# A nanobody interface on a PqqD family protein

The target is a PqqD family protein from Tistrella mobilis, or possibly one domain of it.

Target sequence: MENVGLITFTTEIRRNKDIIQTYVEDNLLLMNIISGKYFEFDCISAEIWEQISNEITVSDLITELTTRYEENASHLQDDVLEFLGFLAENGLIETNTPAGR

Starting nanobody (VHH): QVQLQESGGGLVQTGGSLRLSCKASGRTFSIKYYAWSRQAPGKQREFVASITVVFRVRYYSGSVKGRFTVSRDNAKETVYLQMNDLKPEDSAVYYCAADKRLSKDADSLDYDYWGRGTQVTVSS

Folding the sequences together gives this model.
């Protein structure tokens, strides 16, 4: 059983399959069909969601985002990890951290 | 050491609009998450809307979805709630809240900091 709150650079992440989505103008609307909860992503959060369209490791996601955004790279890793925790806690993504030794 | 001050409440007709503001002051760099809740007389406090500081994900309760919009002006340290198509059922004291943690259930009412509230009254 995976620990949703423990996300590291080797964690594999993917979208929860119970999420439906649509764009309205430039806003990405997400709904969890089980809970009925509604989320709205714009600009950068929608780009992150797009990068998770297939299963990806946290490290690869950070690499992609660093390539797209050149602002304050020193904070990007911490921000991404914390944000992924939020997405997992709210059932938007699933996580699998490979077993260590 | 964060203070939150709501403003913009008042009396409005059914179908009207109001925009609430929540100004944050103090050690605001520690805040990761802002939320709006409301409480009508004799009812439980209920979640309305929220926004993450990083990457600006917005979440809405079912009762306000499509009518309310939450947003944040980073430079002004201010969070807004645009309320359109207001109904008498929206009458309540609206509270701004903030939390230092992002990893939590979006519609939780367990926040580190709370404002004093602003009254919104929607007349028939």
């Amino acid at each position: 059983m995976e620990n949703v709150g423990l996300i590291t650079f080797t964690t594999e992440i993917r979208r929860n399959k119970d999420i439906i989505q649509t764009y309205v103008e430039d806003n990405l609307l997400l709904m969890n069909i089980i809970s009925g909860k509604y989320f709205e992503f714009d600009c950068i959060s929608a780009e992150i969601w797009e990068q998770i369209s297939n299963e990806i490791t946290v490290s690869d996601l950070i690499t992609e985002l660093t390539t797209r955004y050149e602002e304050n790279a020193s904070h990007l890793q911490d921000d991404v990890l914390e944000f992924l925790g939020f997405l997992a806690e709210n059932g938007l993504i699933e996580t699998n951290t490979p077993a260590g030794r | 050491q964060v203070q939150l001050q709501e403003s913009g409440g008042g009396l409005v007709q059914t179908g009207g609009s109001l925009r609430l503001s929540c100004k944050a002051s103090g050690r605001t760099f520690s805040i990761k998450y802002y939320a709006w809740s409301r409480q009508a007389p004799g009812k439980q406090r209920e979640f309305v809307a929220s926004i993450t500081v990083v990457f600006r994900v917005r979440y809405y309760s079912g009762s306000v979805k499509g009518r309310f919009t939450v947003s944040r002006d980073n430079a002004k340290e201010t969070v807004y709630l645009q309320m359109n198509d207001l109904k008498p059922e929206d009458s309540a004291v609206y509270y701004c809240a903030a939390d230092k943690r992002l990893s939590k259930d979006a519609d939780s009412l367990d926040y580190d900091y709370w404002g004093r509230g602003t009254q919104v009254t929607v007349s028939s």

The site joins a strand segment of the target, K37 to F41, with helical surfaces around I44 to I48 and D79 to N90. Its aromatic residues F39, F41, F83 and F86 lie among charged and polar ones. Numbering is sequential along each chain and follows no antibody scheme.

All structures and outcomes here are computed, and none is measured. Each design changes one binder residue in the current lead, initially the starting nanobody, and is compared with that lead.

## CDR3 and CDR2 at the aromatic surface

The first change is A106→V in CDR3, where alanine touches the target's F39 and F86 and hydrogen bonds through its backbone to N90. The design ranks better and becomes the current lead. Valine keeps these contacts and also rests against K37 and N90, although the binder's Y33 leaves F86. The branched side chain probably fills the space beside the rings more completely.

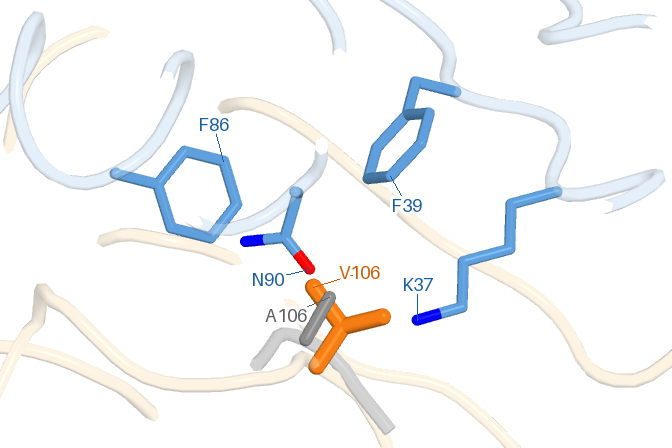
A106→V beside K37, F39, F86 and N90, with the old side chain gray, the new one orange and target residues blue. Here and below, any dashes link polar atoms that lie close in one sampled model; the text counts only contacts that most of the models share.

F55→E replaces a CDR2 ring that nestles among the target's I44, S45, I48, D79, V80 and F83. This design ranks worse. Glutamate retains the backbone hydrogen bond to S45 but otherwise touches only F83, and the binder's V54 loses D79. New contacts from the binder's L102 do not compensate, probably because a carboxylate suits this largely nonpolar pocket poorly.

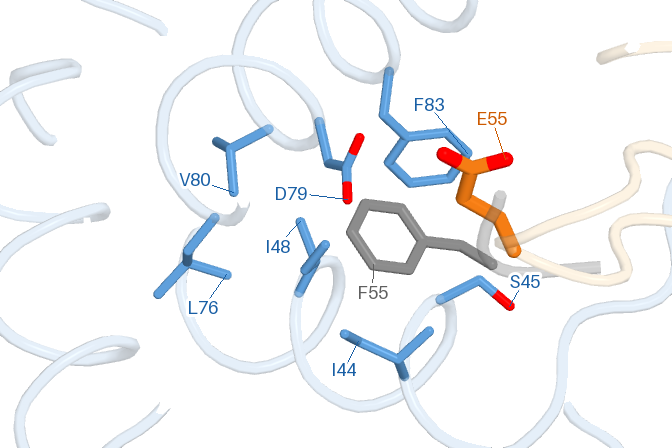
F55→E with the target's I44, I48, V80 and F83.

## Around the target's F86

In CDR3, S103→H changes a serine that only grazes the target's G85, F86 and E89. The ranking is about the same, and serine stays. Histidine merely brushes F86, while the binder's L102 gains a backbone hydrogen bond to E82. The larger side chain seems to find little to engage.

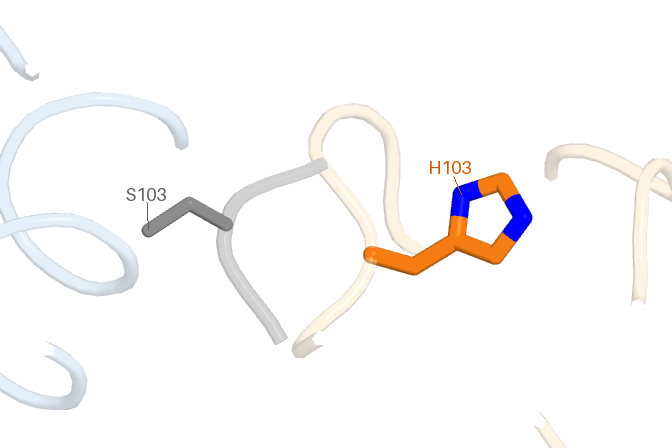
S103→H, with the old binder overlaid on the new pose and no target residue near enough to draw.

S103→N puts an amide in place of the same lightly engaged serine. Again the ranking hardly moves, and the change is not kept. Asparagine settles against the target's G85, suggesting a position that accepts different polar residues without much gain.

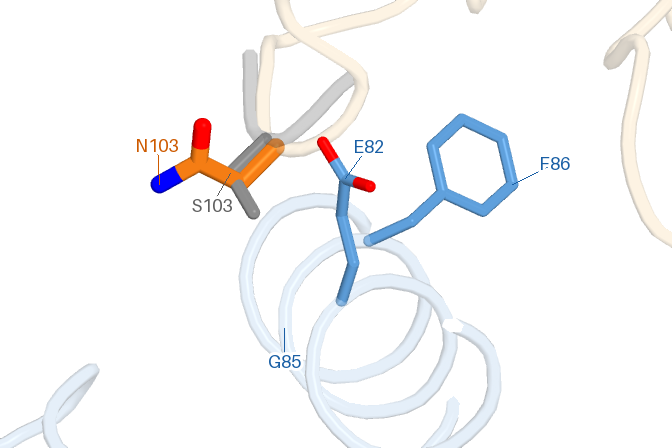
S103→N near the target's E82, G85 and F86.

The binder's T52, in CDR2, lies against the target's F86. With T52→Y, the design ranks worse. Tyrosine still touches F86, but the binder's K104 loses its backbone hydrogen bond to N90 and V106 loses its packing there. The bulky ring may nudge CDR3 out of position.

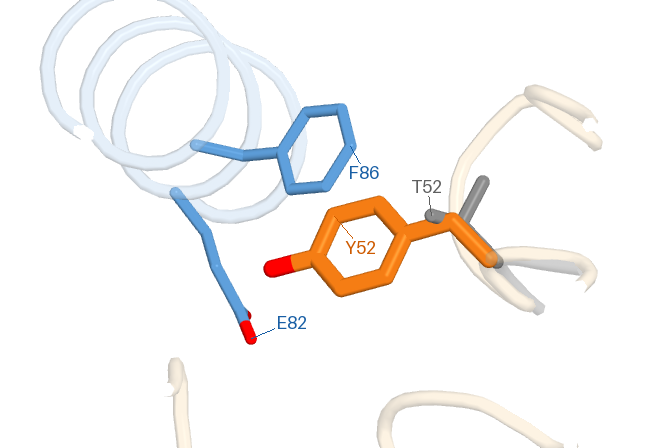
T52→Y with the target's E82 and F86.

## The helical pocket and the CDR3 contacts

F55→R exchanges the ring lodged among the target's I44, I48, V80 and F83 for a long, positive side chain. The result ranks far worse. No reliable arrangement of the complex emerges, so the new contacts cannot be described. Since both charges fare poorly, loss of the hydrophobic ring is the likely common cause.

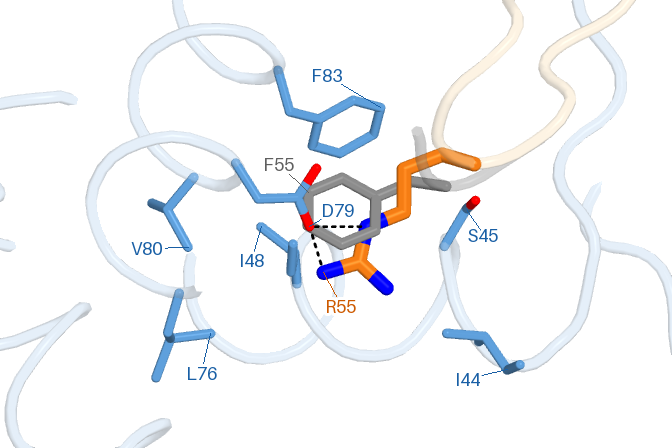
F55→R with the target's I44, I48, D79, V80 and F83.

V106→S alters the valine that sits against the target's K37, F39, F86 and N90. This ranks far worse than the current lead. Serine keeps the backbone hydrogen bond to N90 and adds another to that residue, but the packing disappears. An extra polar bond is apparently a poor exchange for nonpolar contact here.

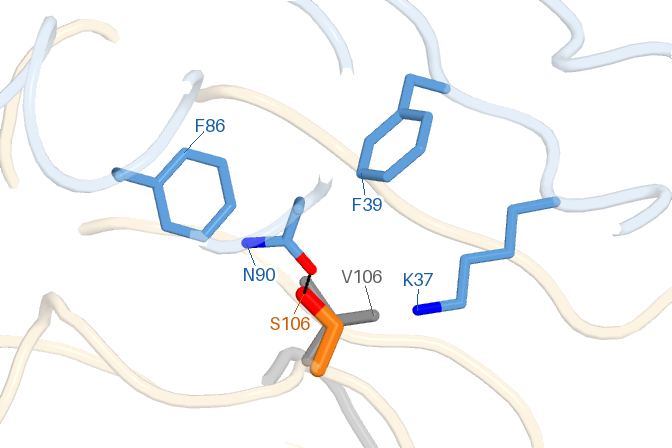
V106→S with the target's K37, F39, F86 and N90.

L102→K changes a CDR3 leucine in contact with the target's E82 and F86. The design ranks about level, so the current lead stands. Lysine touches E82 without forming a salt bridge and leaves F86, while the binder's Y33 gains F86 and V54 gains E82. Leucine's own contact with F86 seems dispensable.

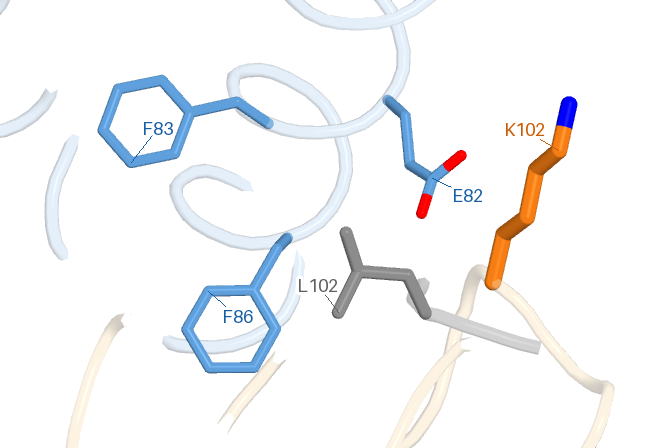
L102→K near the target's E82, F83 and F86.

F55→Q places a neutral amide where phenylalanine spans the target's pocket from I44 to F83. The design ranks far worse. Like glutamate, glutamine holds only F83 and the backbone bond to S45, and the binder's V106 also loses K37. Charge alone therefore seems not to explain the losses at 55, though the contacts leave unclear why glutamine fares worse than glutamate.

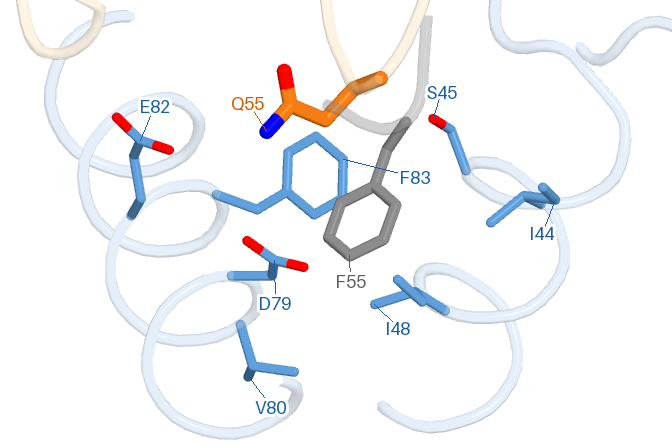
F55→Q with the target's I44, I48, V80 and F83.

V106→I adds a carbon to the side chain bordered by the target's K37, F39, F86 and N90. It ranks worse. Isoleucine contacts only F86, and the backbone bonds to N90 from binder positions 104 and 106 both vanish. The space probably limits size, so that even a slightly larger residue displaces the loop.

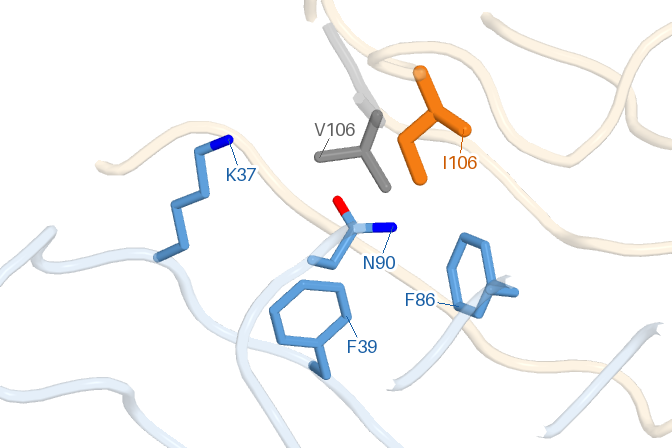
V106→I with the target's K37, F39, F86 and N90.

With L102→W, a large ring replaces the leucine lying on the target's E82 and F86. The design ranks worse than the current lead. Tryptophan keeps both contacts and reaches G85, but the binder's K104 loses its bond to N90 and V106 loses K37 and F39. The local gain appears to come at the expense of the loop's overall fit.

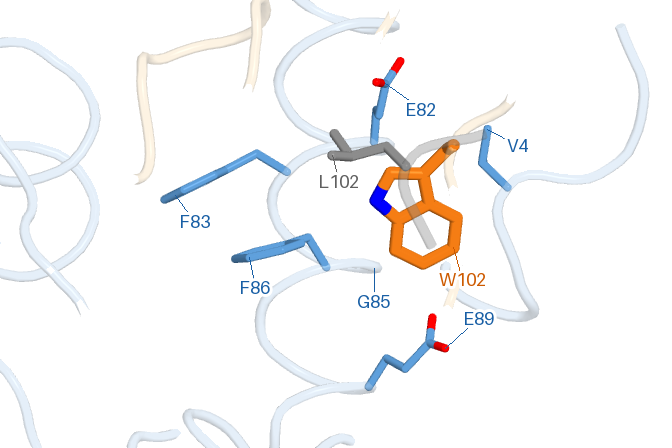
L102→W with the target's E82, G85, F86 and E89.

## CDR3 and CDR1 along the acidic helix

K104→R changes a CDR3 residue whose contact is a backbone hydrogen bond to the target's N90. The design ranks better and takes over as the current lead, carrying V106 and R104. Arginine makes the same bond and no new one, so the contacts do not explain the gain.

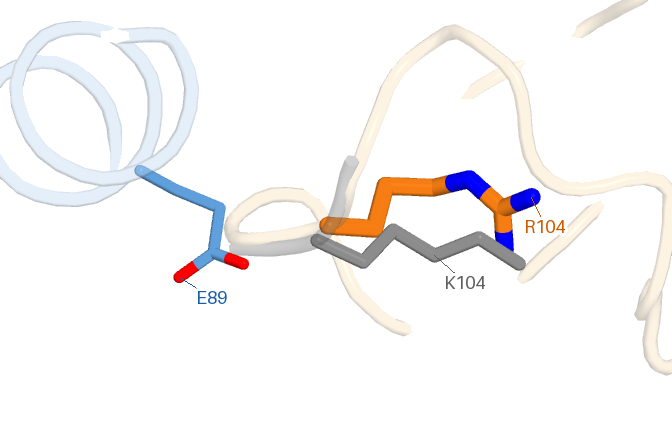
K104→R near the target's E89.

L102→G removes the side chain that meets the target's E82 and F86. This ranks better, and G102 joins V106 and R104 in the current lead. Glycine only skims those residues, but the binder's S103 now hydrogen bonds to the backbone of E82, V54 touches E82, and R58 pairs with D42. The binder's K32 loses its salt bridge to E82. A smaller, more flexible residue may let the loop settle closer to the helix.

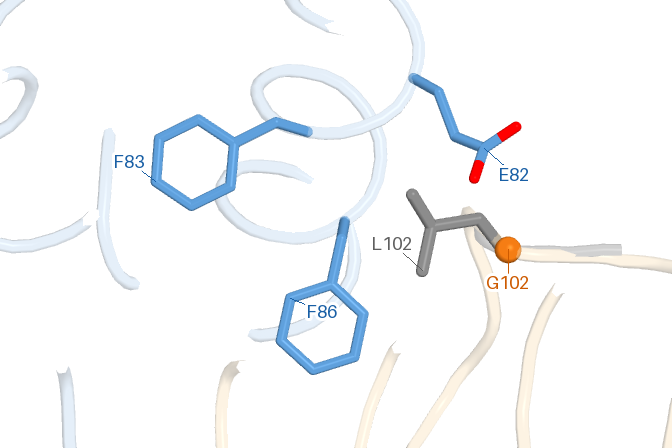
L102→G with the target's E82, F83 and F86.

G102→K puts a long side chain on the position that now scarcely meets the target's E82 and F86. The design ranks worse. Lysine touches E82 and the binder's K32 regains its salt bridge, but S103 loses both its bond to E82 and its contact with G85. This supports the inference that leaving room at 102 helps the neighbouring residue approach the helix.

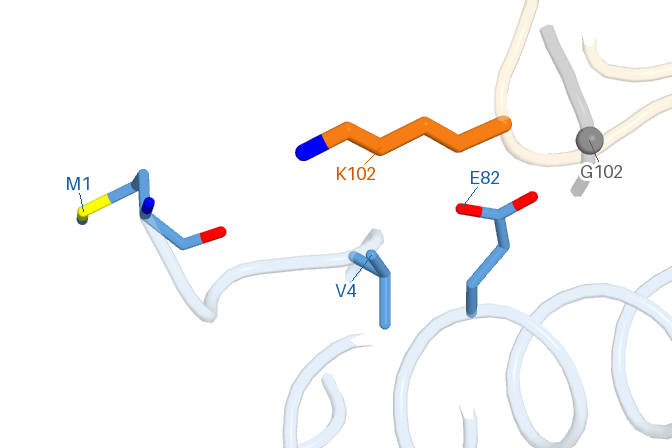
G102→K with the target's M1, V4 and E82.

The binder's D105 forms a salt bridge with the target's K37 but also lies near the like charge of E89. After D105→L the ranking is essentially unchanged, and aspartate is retained. Leucine rests on E89, removing the attraction and the repulsion together, and the two effects may roughly cancel.

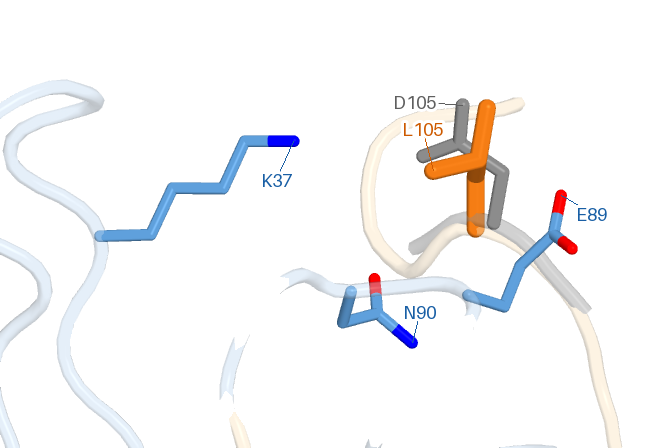
D105→L with the target's K37, E89 and N90.

In CDR1, K32→R replaces a lysine that leans on the target's E82. The design ranks about the same, so lysine stays. Arginine keeps the contact and forms salt bridges to D79 and E82. Such pairs may add little where they compete with water.

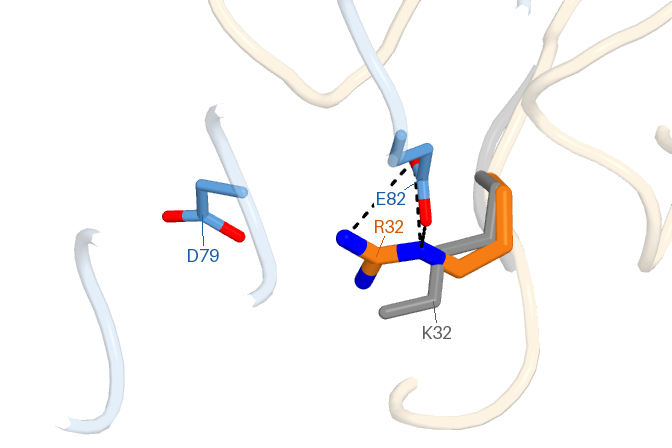
K32→R with the target's D79 and E82.

V106→R introduces a long, charged residue where valine meets the target's K37, F39, F86 and N90. It ranks far worse. Arginine makes no lasting contact with the target, and the disturbance reaches CDR2, where F55 loses its packing on S45, V57 loses F39 and R58 loses N27. Gains at the binder's K32 and Y60 do not offset this. Arginine is probably too large and too polar for the space.

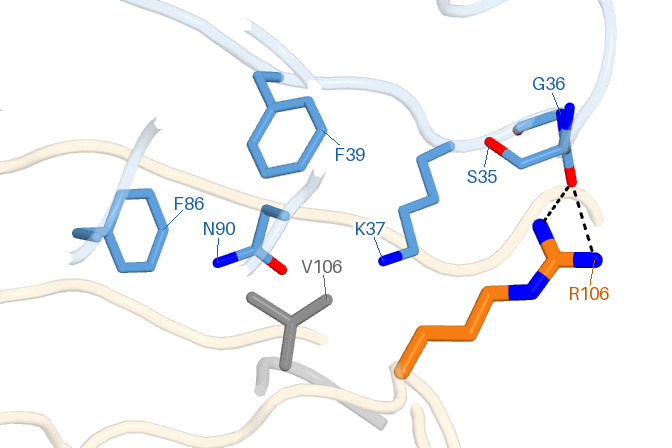
V106→R with the target's K37, F39, F86 and N90.

## The assembled interface

The best design overall carries L102→G + K104→R + A106→V. It ranks far better than the starting nanobody, and its interface is predicted with confidence.

Final sequence: QVQLQESGGGLVQTGGSLRLSCKASGRTFSIKYYAWSRQAPGKQREFVASITVVFRVRYYSGSVKGRFTVSRDNAKETVYLQMNDLKPEDSAVYYCAADKRGSRDVDSLDYDYWGRGTQVTVSS

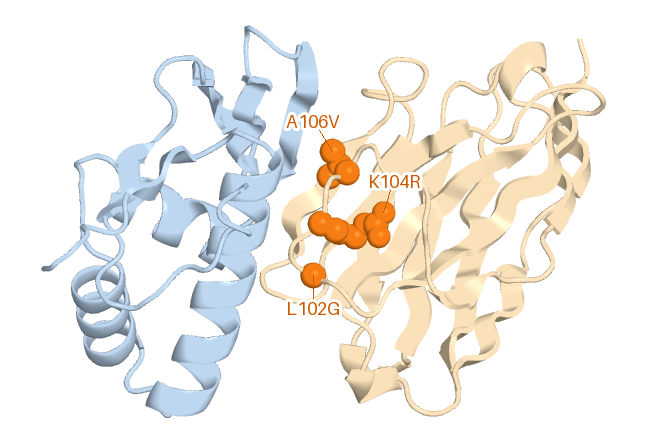
The whole final complex, with the target pale blue, the binder pale orange and the side chains that differ from the start as orange spheres.

## What the target wants

The predictions favor nonpolar side chains at two anchors. Phenylalanine at binder position 55 fills the pocket lined by the target's I44, I48, V80 and F83. At 106, valine fits against F39 and F86 better than smaller alanine, larger isoleucine or polar serine and arginine.

The binder's 57 to 59 stretch also carries the modelled interface, although no design varies it. V57 contacts the target's aromatic cluster, R58 pairs with the backbone of E40 and the charges of E40 and D42, and Y59 lies along K37 to F39.

Elsewhere in CDR3, the predictions favor glycine at 102, arginine over lysine at 104, and a loop that keeps its backbone bonds to the target's N90. Binder positions 32, 103 and 105 are indifferent to the replacements tried. The changes to avoid are polar or charged residues at either anchor and bulky rings at 52 or 102, which appear to unseat CDR3.